# Fitting a nanobody to a glycoside hydrolase

The target is a glycoside hydrolase family 3 N-terminal domain-containing protein from Actinomycetes, possibly just one domain of it: PTAVAQGNLSTSTLKHDAETWGHQLKKAGVNLNLAPVLDTVPKHFGNNPPIGDLDREYGHTTGRVRTHGLAYAAGMTAAGVDVTVKHFPGLGRVHGNTDTTAGVTDTTTTRHDSYLAPYAAAVKAGAPFVMMSTAIYRRIDPSHPAAFSRTIVTGMLRGDLGFRGVVISDDLGAARQVAKYSVGDRAVDFVKAGGDMVLTVDAGQAKTMTAALLKRARNNAGFEKKVNAAALLVLRAKQARGLL

The starting binder is a 126-residue nanobody: QVQLVESGGGLVQAGGSLRLSCAASGRTSRIKATGWFRQAQGKEREFVATIRRPLNIPYYTNSVKGRFTISRDDATNTVYLQMNSLKPEDTAIYYCAASHILVPFFYISEEQFDYWGQGTQVTVSS

Backbone model:
């Protein structure tokens, strides 16, 4: 069922259902789920192509999103499936879809915005993965998509919220929002900002991204440290699930 | 700045075992991955196995899984490749290689390694 439909269940029911779904995923060989969405879409916001137009939100208040997103996450975790809360710092207040539109900008979210509360709660609850949005957040860092923003990734997610797990990107392979960046620069800029794991829907880009990361690391000791720290976080996550 | 010296190669019958050693010296504190590549006559050099610090996490090419074991002695900066159930197609020069970078899981290539040994011959007879 959709996240909107899940938002209408009691949290105890949703947790139980998510555990059942988590066991099904694990039986199929899946150990990382790119869910739940913790983006809040305000009632009466209008067009919200990435989330609201697709029924991907648990509700229209941060409280409902928090309670139901965390219930889903708890169920998945009980089944042995790692969750990814997404898309930090939020896609519920944009008017374009970063996959299909360039220049997607959130004009309202601030650094200590109340709309971050579901993410803060998920971090406190031990969420193992956070996925970054690629939207631009005008009131936080107007110069960079969130995934490439040191202010947002390192300052807000790592610093303000205290997140110590794996930071994964939204799609950097085909998304129109990042099309102006070379394939290699998408990987490099994400890691420079504090990211750990690049997501791409285009498997053919993996070699190009890897080569760019290696080249920068060989020419910059600070970047080498960032690459190794990111790789270690991913290895620790795999070790925690017995995948090594 | 890092020197790698392989040892333990030789001639062995099919089904037999050998243990290769790779001793690292010099400025080894930044080494994050050590591994083995091999090159059969007339073929391109291919990845065999790597072990990654600090967790000493191994990774193997498919053709050697279950037969080869890579391990590390942190006290001596030495990496071992235990090769069991050897086959004639394992015949090759085996090279130790080391990298400053934790090598990614899905794609391992020579360009990811910064230092190389001179190689040791392994010959597996029928």
């Amino acid at each position: 069922p959709t996240a909107v439909a899940q938002g209408n269940l009691s949290t105890s029911t949703l947790k139980h259902d998510a555990e059942t779904w988590g066991h099904q995923l694990k039986k199929a060989g899946v150990n990382l789920n790119l869910a739940p969405v913790l983006d809040t879409v305000p009632k009466h916001f209008g067009n919200n192509p990435p989330i609201g137009d697709l029924d991907r939100e648990y509700g229209h208040t941060t409280g409902r999103v928090r309670t139901h997103g965390l219930a889903y996450a708890a169920g998945m975790t009980a089944a042995g499936v790692d969750v990814t809360v997404k898309h930090f710092p939020g896609l519920g207040r944009v008017h374009g879809n970063t996959d299909t539109t360039a220049g997607v900008t959130d004009t309202t979210t601030t650094r200590h915005d109340s709309y971050l509360a579901p993410y803060a709660a998920a971090v406190k609850a031990g969420a193992p993965f956070v996925m970054m949005s690629t939207a631009i957040y005008r009131r936080i860092d107007p110069s960079h998509p969130a995934a490439f923003s040191r202010t947002i990734v390192t300052g807000m997610l790592r610093g303000d919220l205290g997140f110590r797990g794996v930071v994964i990107s939204d799609d950097l392979g085909a998304a129109r929002q990042v099309a102006k960046y070379s394939v290699g620069d998408r990987a490099v800029d994400f890691v420079k900002a504090g990211g750990d794991m690049v997501l791409t829907v285009d498997a053919g880009q993996a070699k190009t991204m890897t080569a760019a990361l290696l080249k920068r690391a060989r020419n910059n000791a600070g970047f080498e440290k960032k690459v190794n720290a990111a790789a270690l976080l991913v290895l620790r996550a795999k070790q925690a699930r017995g995948l090594l | 700045q890092v020197q790698l010296v392989e040892s333990g190669g030789g001639l062995v019958q099919a089904g037999g075992s050998l243990r290769l050693s790779c001793a690292a010296s010099g400025r080894t504190s930044r080494i994050k991955a050590t591994g083995w590549f091999r090159q059969a006559q007339g073929k391109e050099r291919e990845f065999v196995a790597t072990i990654r610090r600090p967790l000493n996490i191994p990774y193997y090419t498919n053709s050697v899984k279950g037969r080869f074991t890579i391990s590390r002695d942190d006290a001596t900066n030495t990496v071992y490749l235990q090769m069991n159930s050897l086959k004639p197609e394992d015949t090759a020069i085996y090279y130790c290689a080391a990298s400053h970078i934790l090598v990614p899981f899905f794609y391992i290539s020579e360009e990811q390694f910064d230092y190389w040994g001179q190689g040791t011959q392994v010959t597996v007879s029928s």

The site is mostly helical. Hydrophobic target residues such as Leu214, Val227, Leu232 and Leu235 lie among polar Arg218, Glu224 and Asn228. The binder's CDR3 loop covers much of this surface, CDR2 meets the end around Leu235 and Leu244, and CDR1 reaches Glu224.

Numbering is sequential along each chain, with no antibody scheme, and every residue here above 200 is the target's. All structures and binding outcomes below are computational predictions, not laboratory measurements. Each variant is built on and compared with the current lead, initially the starting binder.

## 1. p.Leu102Ile

In CDR3, Leu102 rests against the target's Asn228, Ala231, Leu232 and Leu235, and its backbone hydrogen-bonds to Asn228. With isoleucine, predicted binding is stronger, and this variant becomes the current lead.

Ile102 keeps everything except the Leu235 contact, so added contacts cannot explain the gain. Branching closer to the backbone may help steady the loop.

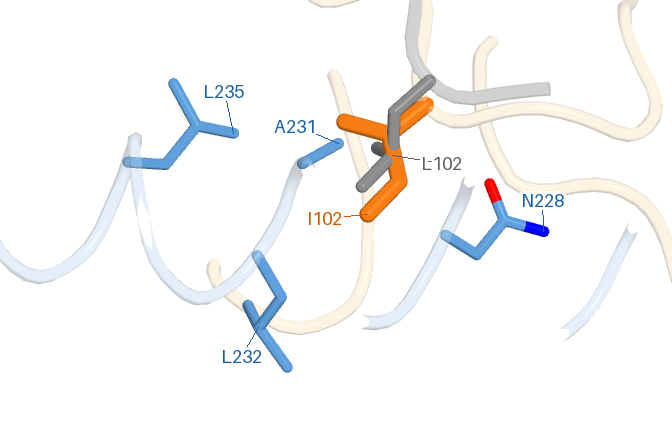
p.Leu102Ile beside Asn228, Ala231, Leu232 and Leu235, with the old side chain gray, the new one orange and target residues blue. In every panel, a dashed line is a polar contact in that particular model; some don't hold up in repeat predictions, and the text doesn't count them.

## 2. p.Pro104Leu

Pro104, also in CDR3, touches only the target's Ala231. Leucine brings a predicted gain and is carried forward.

Leu104 reaches Val234 and Leu235 as well as Ala231. Its longer side chain probably buries hydrophobic surface that proline's compact ring leaves uncovered.

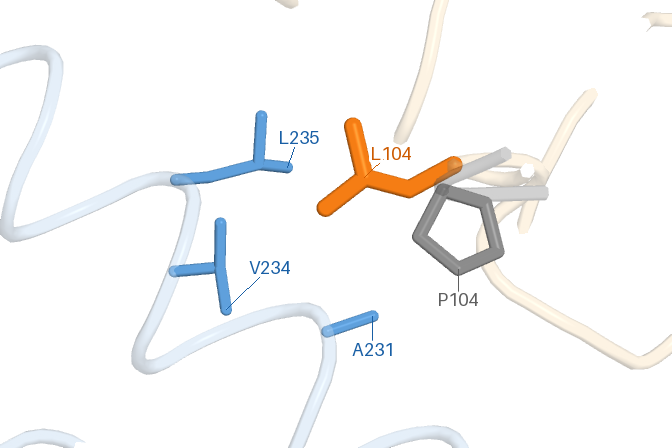
p.Pro104Leu with the target's Ala231, Val234 and Leu235.

## 3. p.Tyr107Asp

The binder's Tyr107 lies against Lys207 and Thr210. Aspartate leaves predicted binding about the same, and the lead keeps tyrosine.

Asp107 finds no stable partner, not even the oppositely charged Lys207. The ring's contacts therefore seem to contribute little.

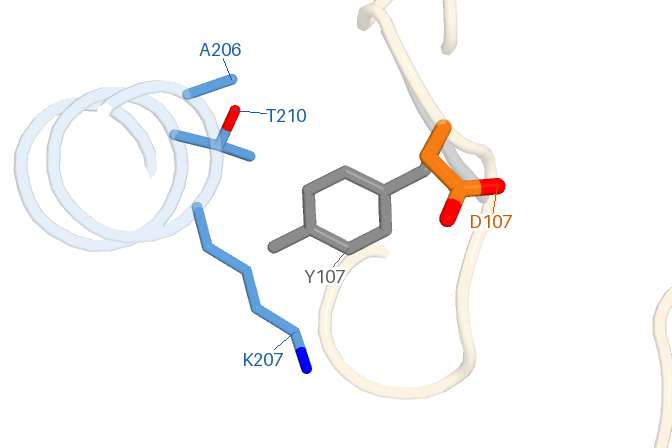
p.Tyr107Asp near the target's Ala206, Lys207 and Thr210.

## 4. p.Lys32Leu

Lys32 in CDR1 only grazes the target's Asn228. The leucine variant comes out level in the prediction and is not kept.

Leu32 does settle against Asn228, but a hydrophobic side chain probably earns little by covering a polar amide.

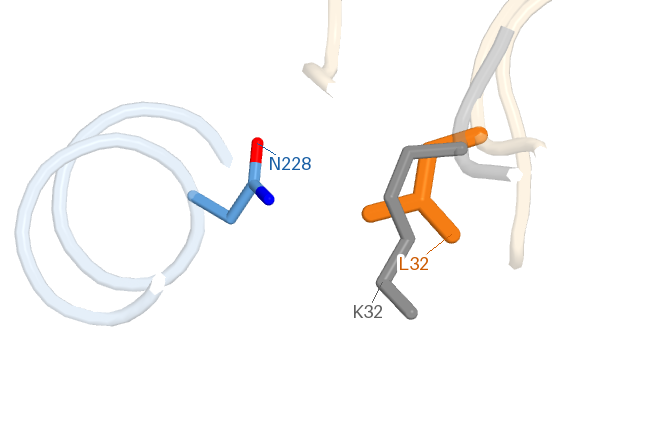
p.Lys32Leu next to the target's Asn228.

## 5. p.Lys32Gln + p.Phe113Tyr

Both binder residues are peripheral: Lys32 brushes Asn228, and Phe113 brushes Arg218. Together the substitutions cause a large predicted loss, so the lead stands.

Gln32 contacts Asn228, while Tyr113 remains marginal. Elsewhere, the binder's Phe105 leaves Thr210 and Leu214, and Tyr107 leaves Lys207. CDR3 may have shifted, but neither substitution can be singled out.

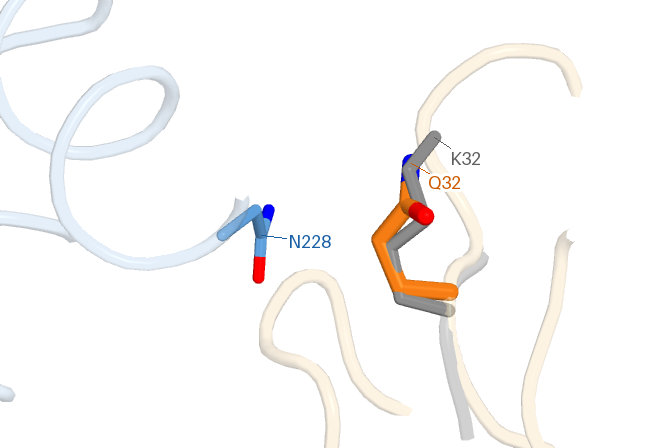
p.Lys32Gln beside the target's Asn228.

## 6. p.Ile57Met + p.Ile101Tyr

Ile57 in CDR2 contacts Leu235 and Leu244, while Ile101 in CDR3 nestles against Leu214 and Val227. This pair comes out far behind in the prediction and is dropped.

Met57 retains both partners, but Tyr101 trades Val227 for Ala217 and Glu224. The binder's Leu55 also loses Leu232 and Arg236, and Phe105 loses Thr210. The bulky ring is a suspect, though this variant alone cannot separate the two effects.

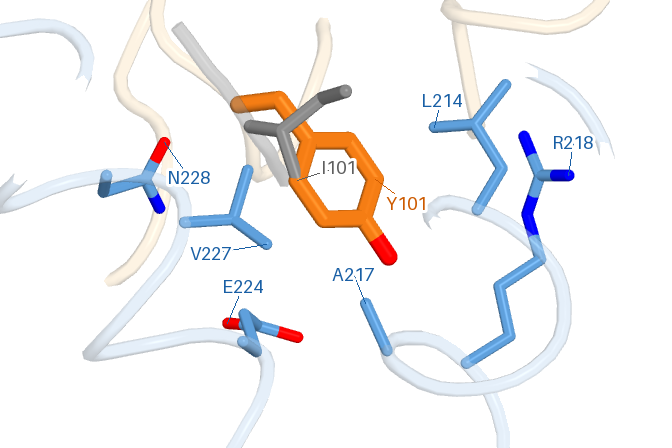
p.Ile101Tyr among the target's Leu214, Ala217, Glu224 and Val227.

## 7. p.Ile101Val + p.Leu104Ser

The binder's Ile101 covers Leu214 and Val227, and Leu104 covers Ala231, Val234 and Leu235. With valine and serine, predicted binding is much weaker, and the lead is unchanged.

The complex cannot be modelled reliably, so new contacts are unknown. Shrinking both side chains, and making one polar, plausibly removes too much hydrophobic contact, although the share of each is unclear.

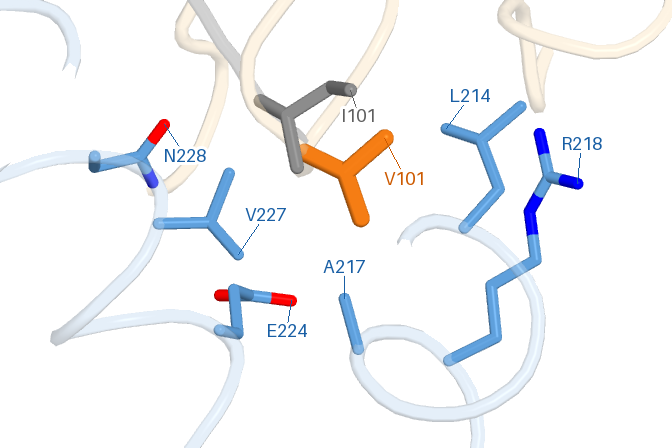
p.Ile101Val laid onto the earlier design's pose, near the target's Leu214 and Val227.

## 8. p.Arg52His + p.Ile57Thr

In CDR2, Arg52 skims the target's Leu235, and Ile57 sits on Leu235 and Leu244. The prediction shows little change, and neither substitution is adopted.

His52 stays marginal, and Thr57 keeps both leucine contacts. The binder's Leu55 and Ile102 pick up Leu235. Threonine, branched like isoleucine, appears tolerable at least in this pairing.

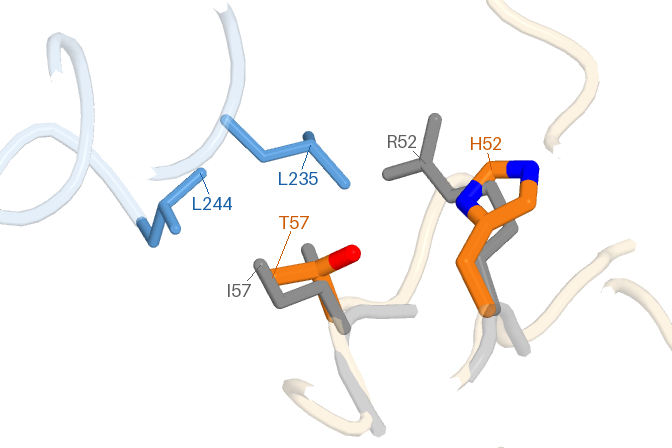
p.Arg52His + p.Ile57Thr with the target's Leu235 and Leu244.

## 9. p.Arg30Lys

Arg30 in CDR1 forms a salt bridge with the target's Glu224. Lysine makes no appreciable difference to predicted binding, so arginine stays.

Lys30 has no lasting target contact. The bridge is probably worth little, as is common where water competes for charged groups.

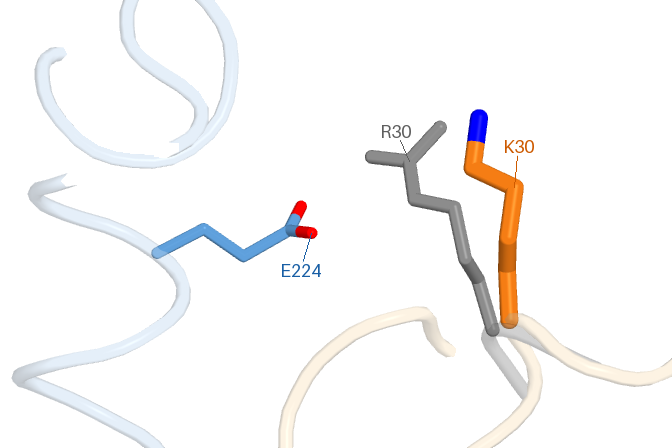
p.Arg30Lys near the target's Glu224.

## 10. p.Phe106Tyr

The binder's Phe106 leans on Ala206. Tyrosine roughly ties with the current lead in the prediction and is set aside.

Tyr106 makes the same contact, and its hydroxyl apparently neither finds a partner nor gets in the way.

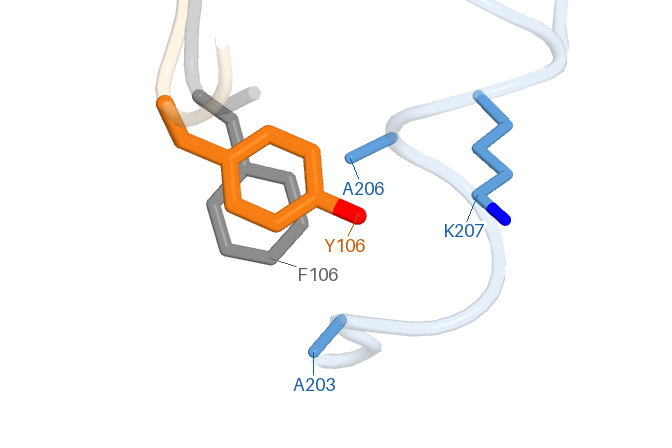
p.Phe106Tyr beside the target's Ala203, Ala206 and Lys207.

## 11. p.Ile101Tyr

Ile101, which contacts the target's Leu214 and Val227, now becomes tyrosine on its own. The result is a large predicted loss, and the lead is retained.

Again Tyr101 meets Leu214, Ala217 and Glu224 but misses Val227. The binder's Leu104 loses Val234, and Phe105 moves from Thr210 and Leu214 to Lys238. The ring seems too big to fit without displacing the loop, which could be enough to explain variant 6.

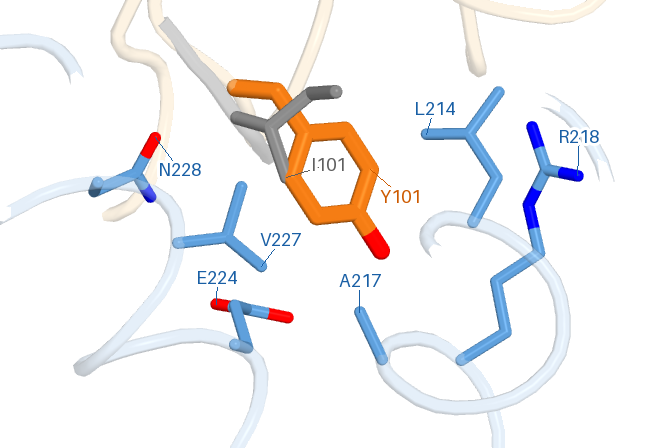
p.Ile101Tyr with the target's Leu214, Ala217, Glu224 and Val227.

## 12. p.Phe105Arg

Phe105 in CDR3 covers the target's Thr210 and Leu214. Predicted binding is far weaker with arginine, which is discarded.

Arg105 loses both contacts and merely brushes Lys238. A charged side chain is probably a poor substitute for an aromatic ring on this largely nonpolar patch.

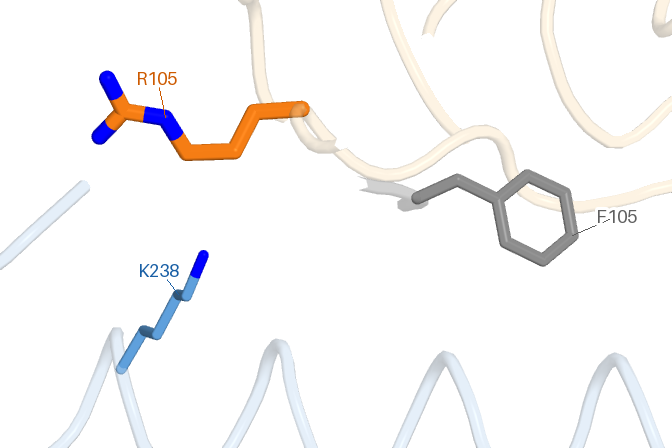
p.Phe105Arg near the target's Lys238, with the old binder laid onto the new pose.

## 13. p.Ile57Arg

The binder's Ile57 spans Leu235 and Leu244. Arginine falls far behind in the prediction, so isoleucine remains.

Arg57 touches Leu244 and hydrogen-bonds to its backbone, but gives up Leu235. Although the binder's Arg52 and Leu55 gain Leu235, Pro54 and Leu55 lose Leu232, and Leu55 loses Arg236. The long, charged side chain seems to unseat CDR2, costing more than a hydrogen bond repays.

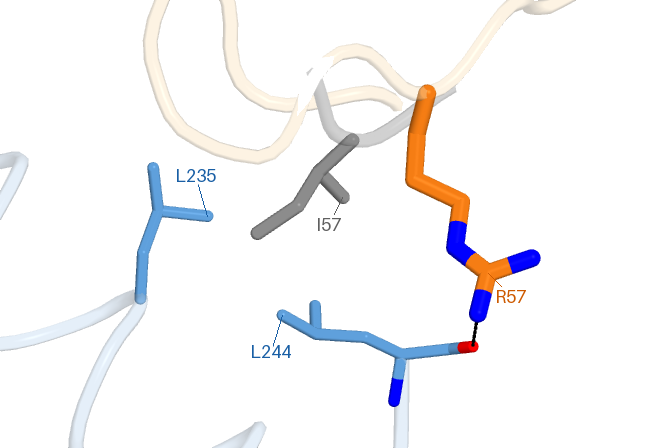
p.Ile57Arg with the target's Leu235 and Leu244.

## 14. p.Ile101Leu + p.Gln112Ile

In CDR3, Ile101 contacts Leu214 and Val227, and Gln112 also lies against Leu214. The pair comes out ahead in the prediction and becomes the current lead.

Leu101 keeps Val227 and exchanges Leu214 for Ala217. Ile112 covers both Thr210 and Leu214, while the binder's Phe105 releases Leu214. The two aliphatic side chains may share this patch more effectively, but neither is tested alone.

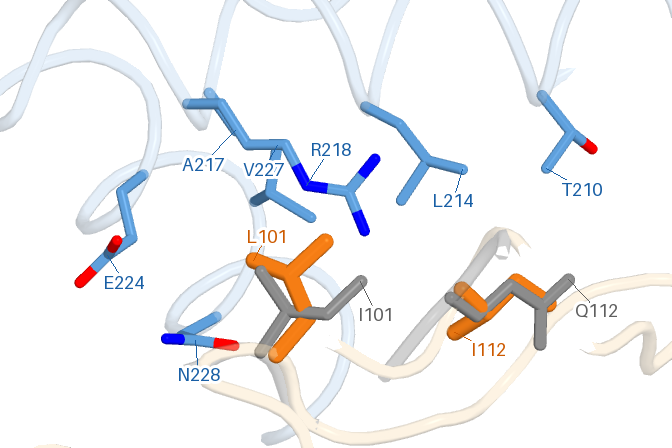
p.Ile101Leu + p.Gln112Ile among the target's Thr210, Leu214, Ala217 and Val227.

## 15. p.Arg52Trp

The binder's Arg52 has only a glancing contact with Leu235. Tryptophan gives a predicted loss and is not carried forward.

Trp52 does press on Leu235, and the binder's Leu101 and Phe105 gain Glu224 and Leu213, respectively. However, Pro54 loses Leu232, and Ile102 stops packing against Asn228 and Leu232. The large ring may pry its neighbors off the helix.

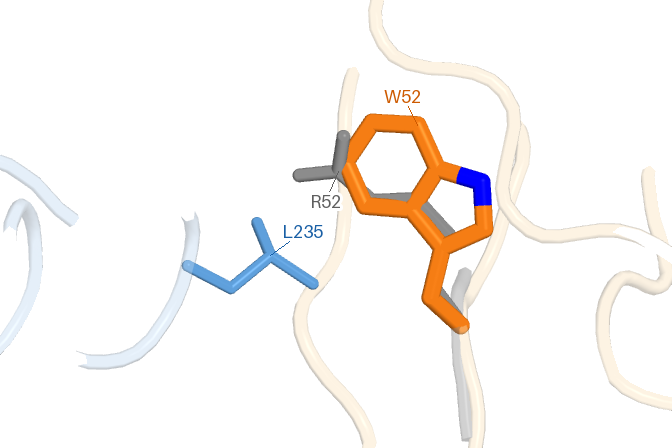
p.Arg52Trp beside the target's Leu235.

## 16. p.His100Arg

His100 in CDR3 hydrogen-bonds through its backbone to the target's Asn228. With arginine, predicted binding is weaker, and the lead keeps histidine.

Arg100 preserves that bond and adds a salt bridge to Glu224, but approaches the target's positive Arg218. The binder's Phe106 also loses Ala206. Repulsion and a slight loop shift may outweigh the new bridge.

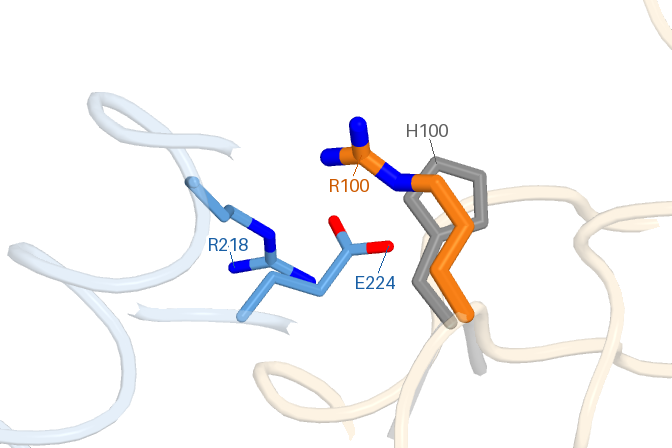
p.His100Arg with the target's Arg218 and Glu224.

## The final design and what the target wants

The best design is variant 14, carrying p.Ile101Leu + p.Leu102Ile + p.Pro104Leu + p.Gln112Ile: QVQLVESGGGLVQAGGSLRLSCAASGRTSRIKATGWFRQAQGKEREFVATIRRPLNIPYYTNSVKGRFTISRDDATNTVYLQMNSLKPEDTAIYYCAASHLIVLFFYISEEIFDYWGQGTQVTVSS

Its predicted binding is much stronger than the starting binder's, and its interface is modelled with confidence.

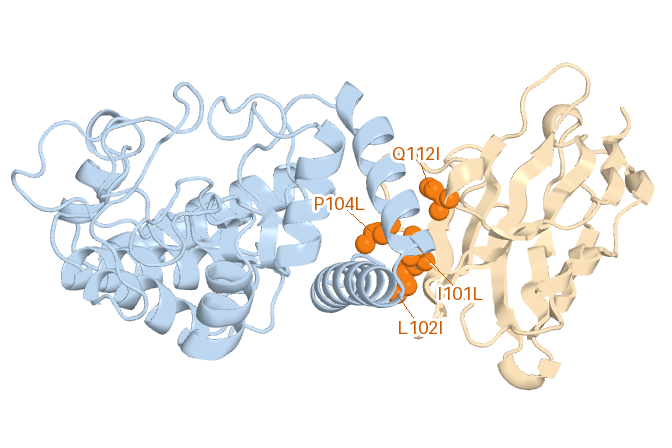
The final complex, with the target pale blue, the binder pale orange and side chains that differ from the start as orange spheres.

The predictions favor medium-sized hydrophobic side chains in CDR3: isoleucine at 102 against Ala231 and Leu232, leucine at 104 against Val234 and Leu235, and, as a pair, Leu101 against Val227 and Ile112 against Leu214. They also favor keeping Phe105 by Thr210 and an uncharged residue such as isoleucine at 57, with Pro54 and Leu55 seated on Leu232.

Backbone hydrogen bonds from binder positions 100 and 102 to Asn228 persist, as do the links from Glu111 and Asp114 to Arg218, though their value is untested. Positions 30, 32, 106 and 107 tolerate the single substitutions tried.

The predictions argue against tyrosine at 101, tryptophan at 52, and arginine at 57, 100 or 105. They also disfavor shrinking 101 and 104 together, or pairing Gln32 with Tyr113. On this modelled surface, a new contact seldom pays if it unsettles the packing around it.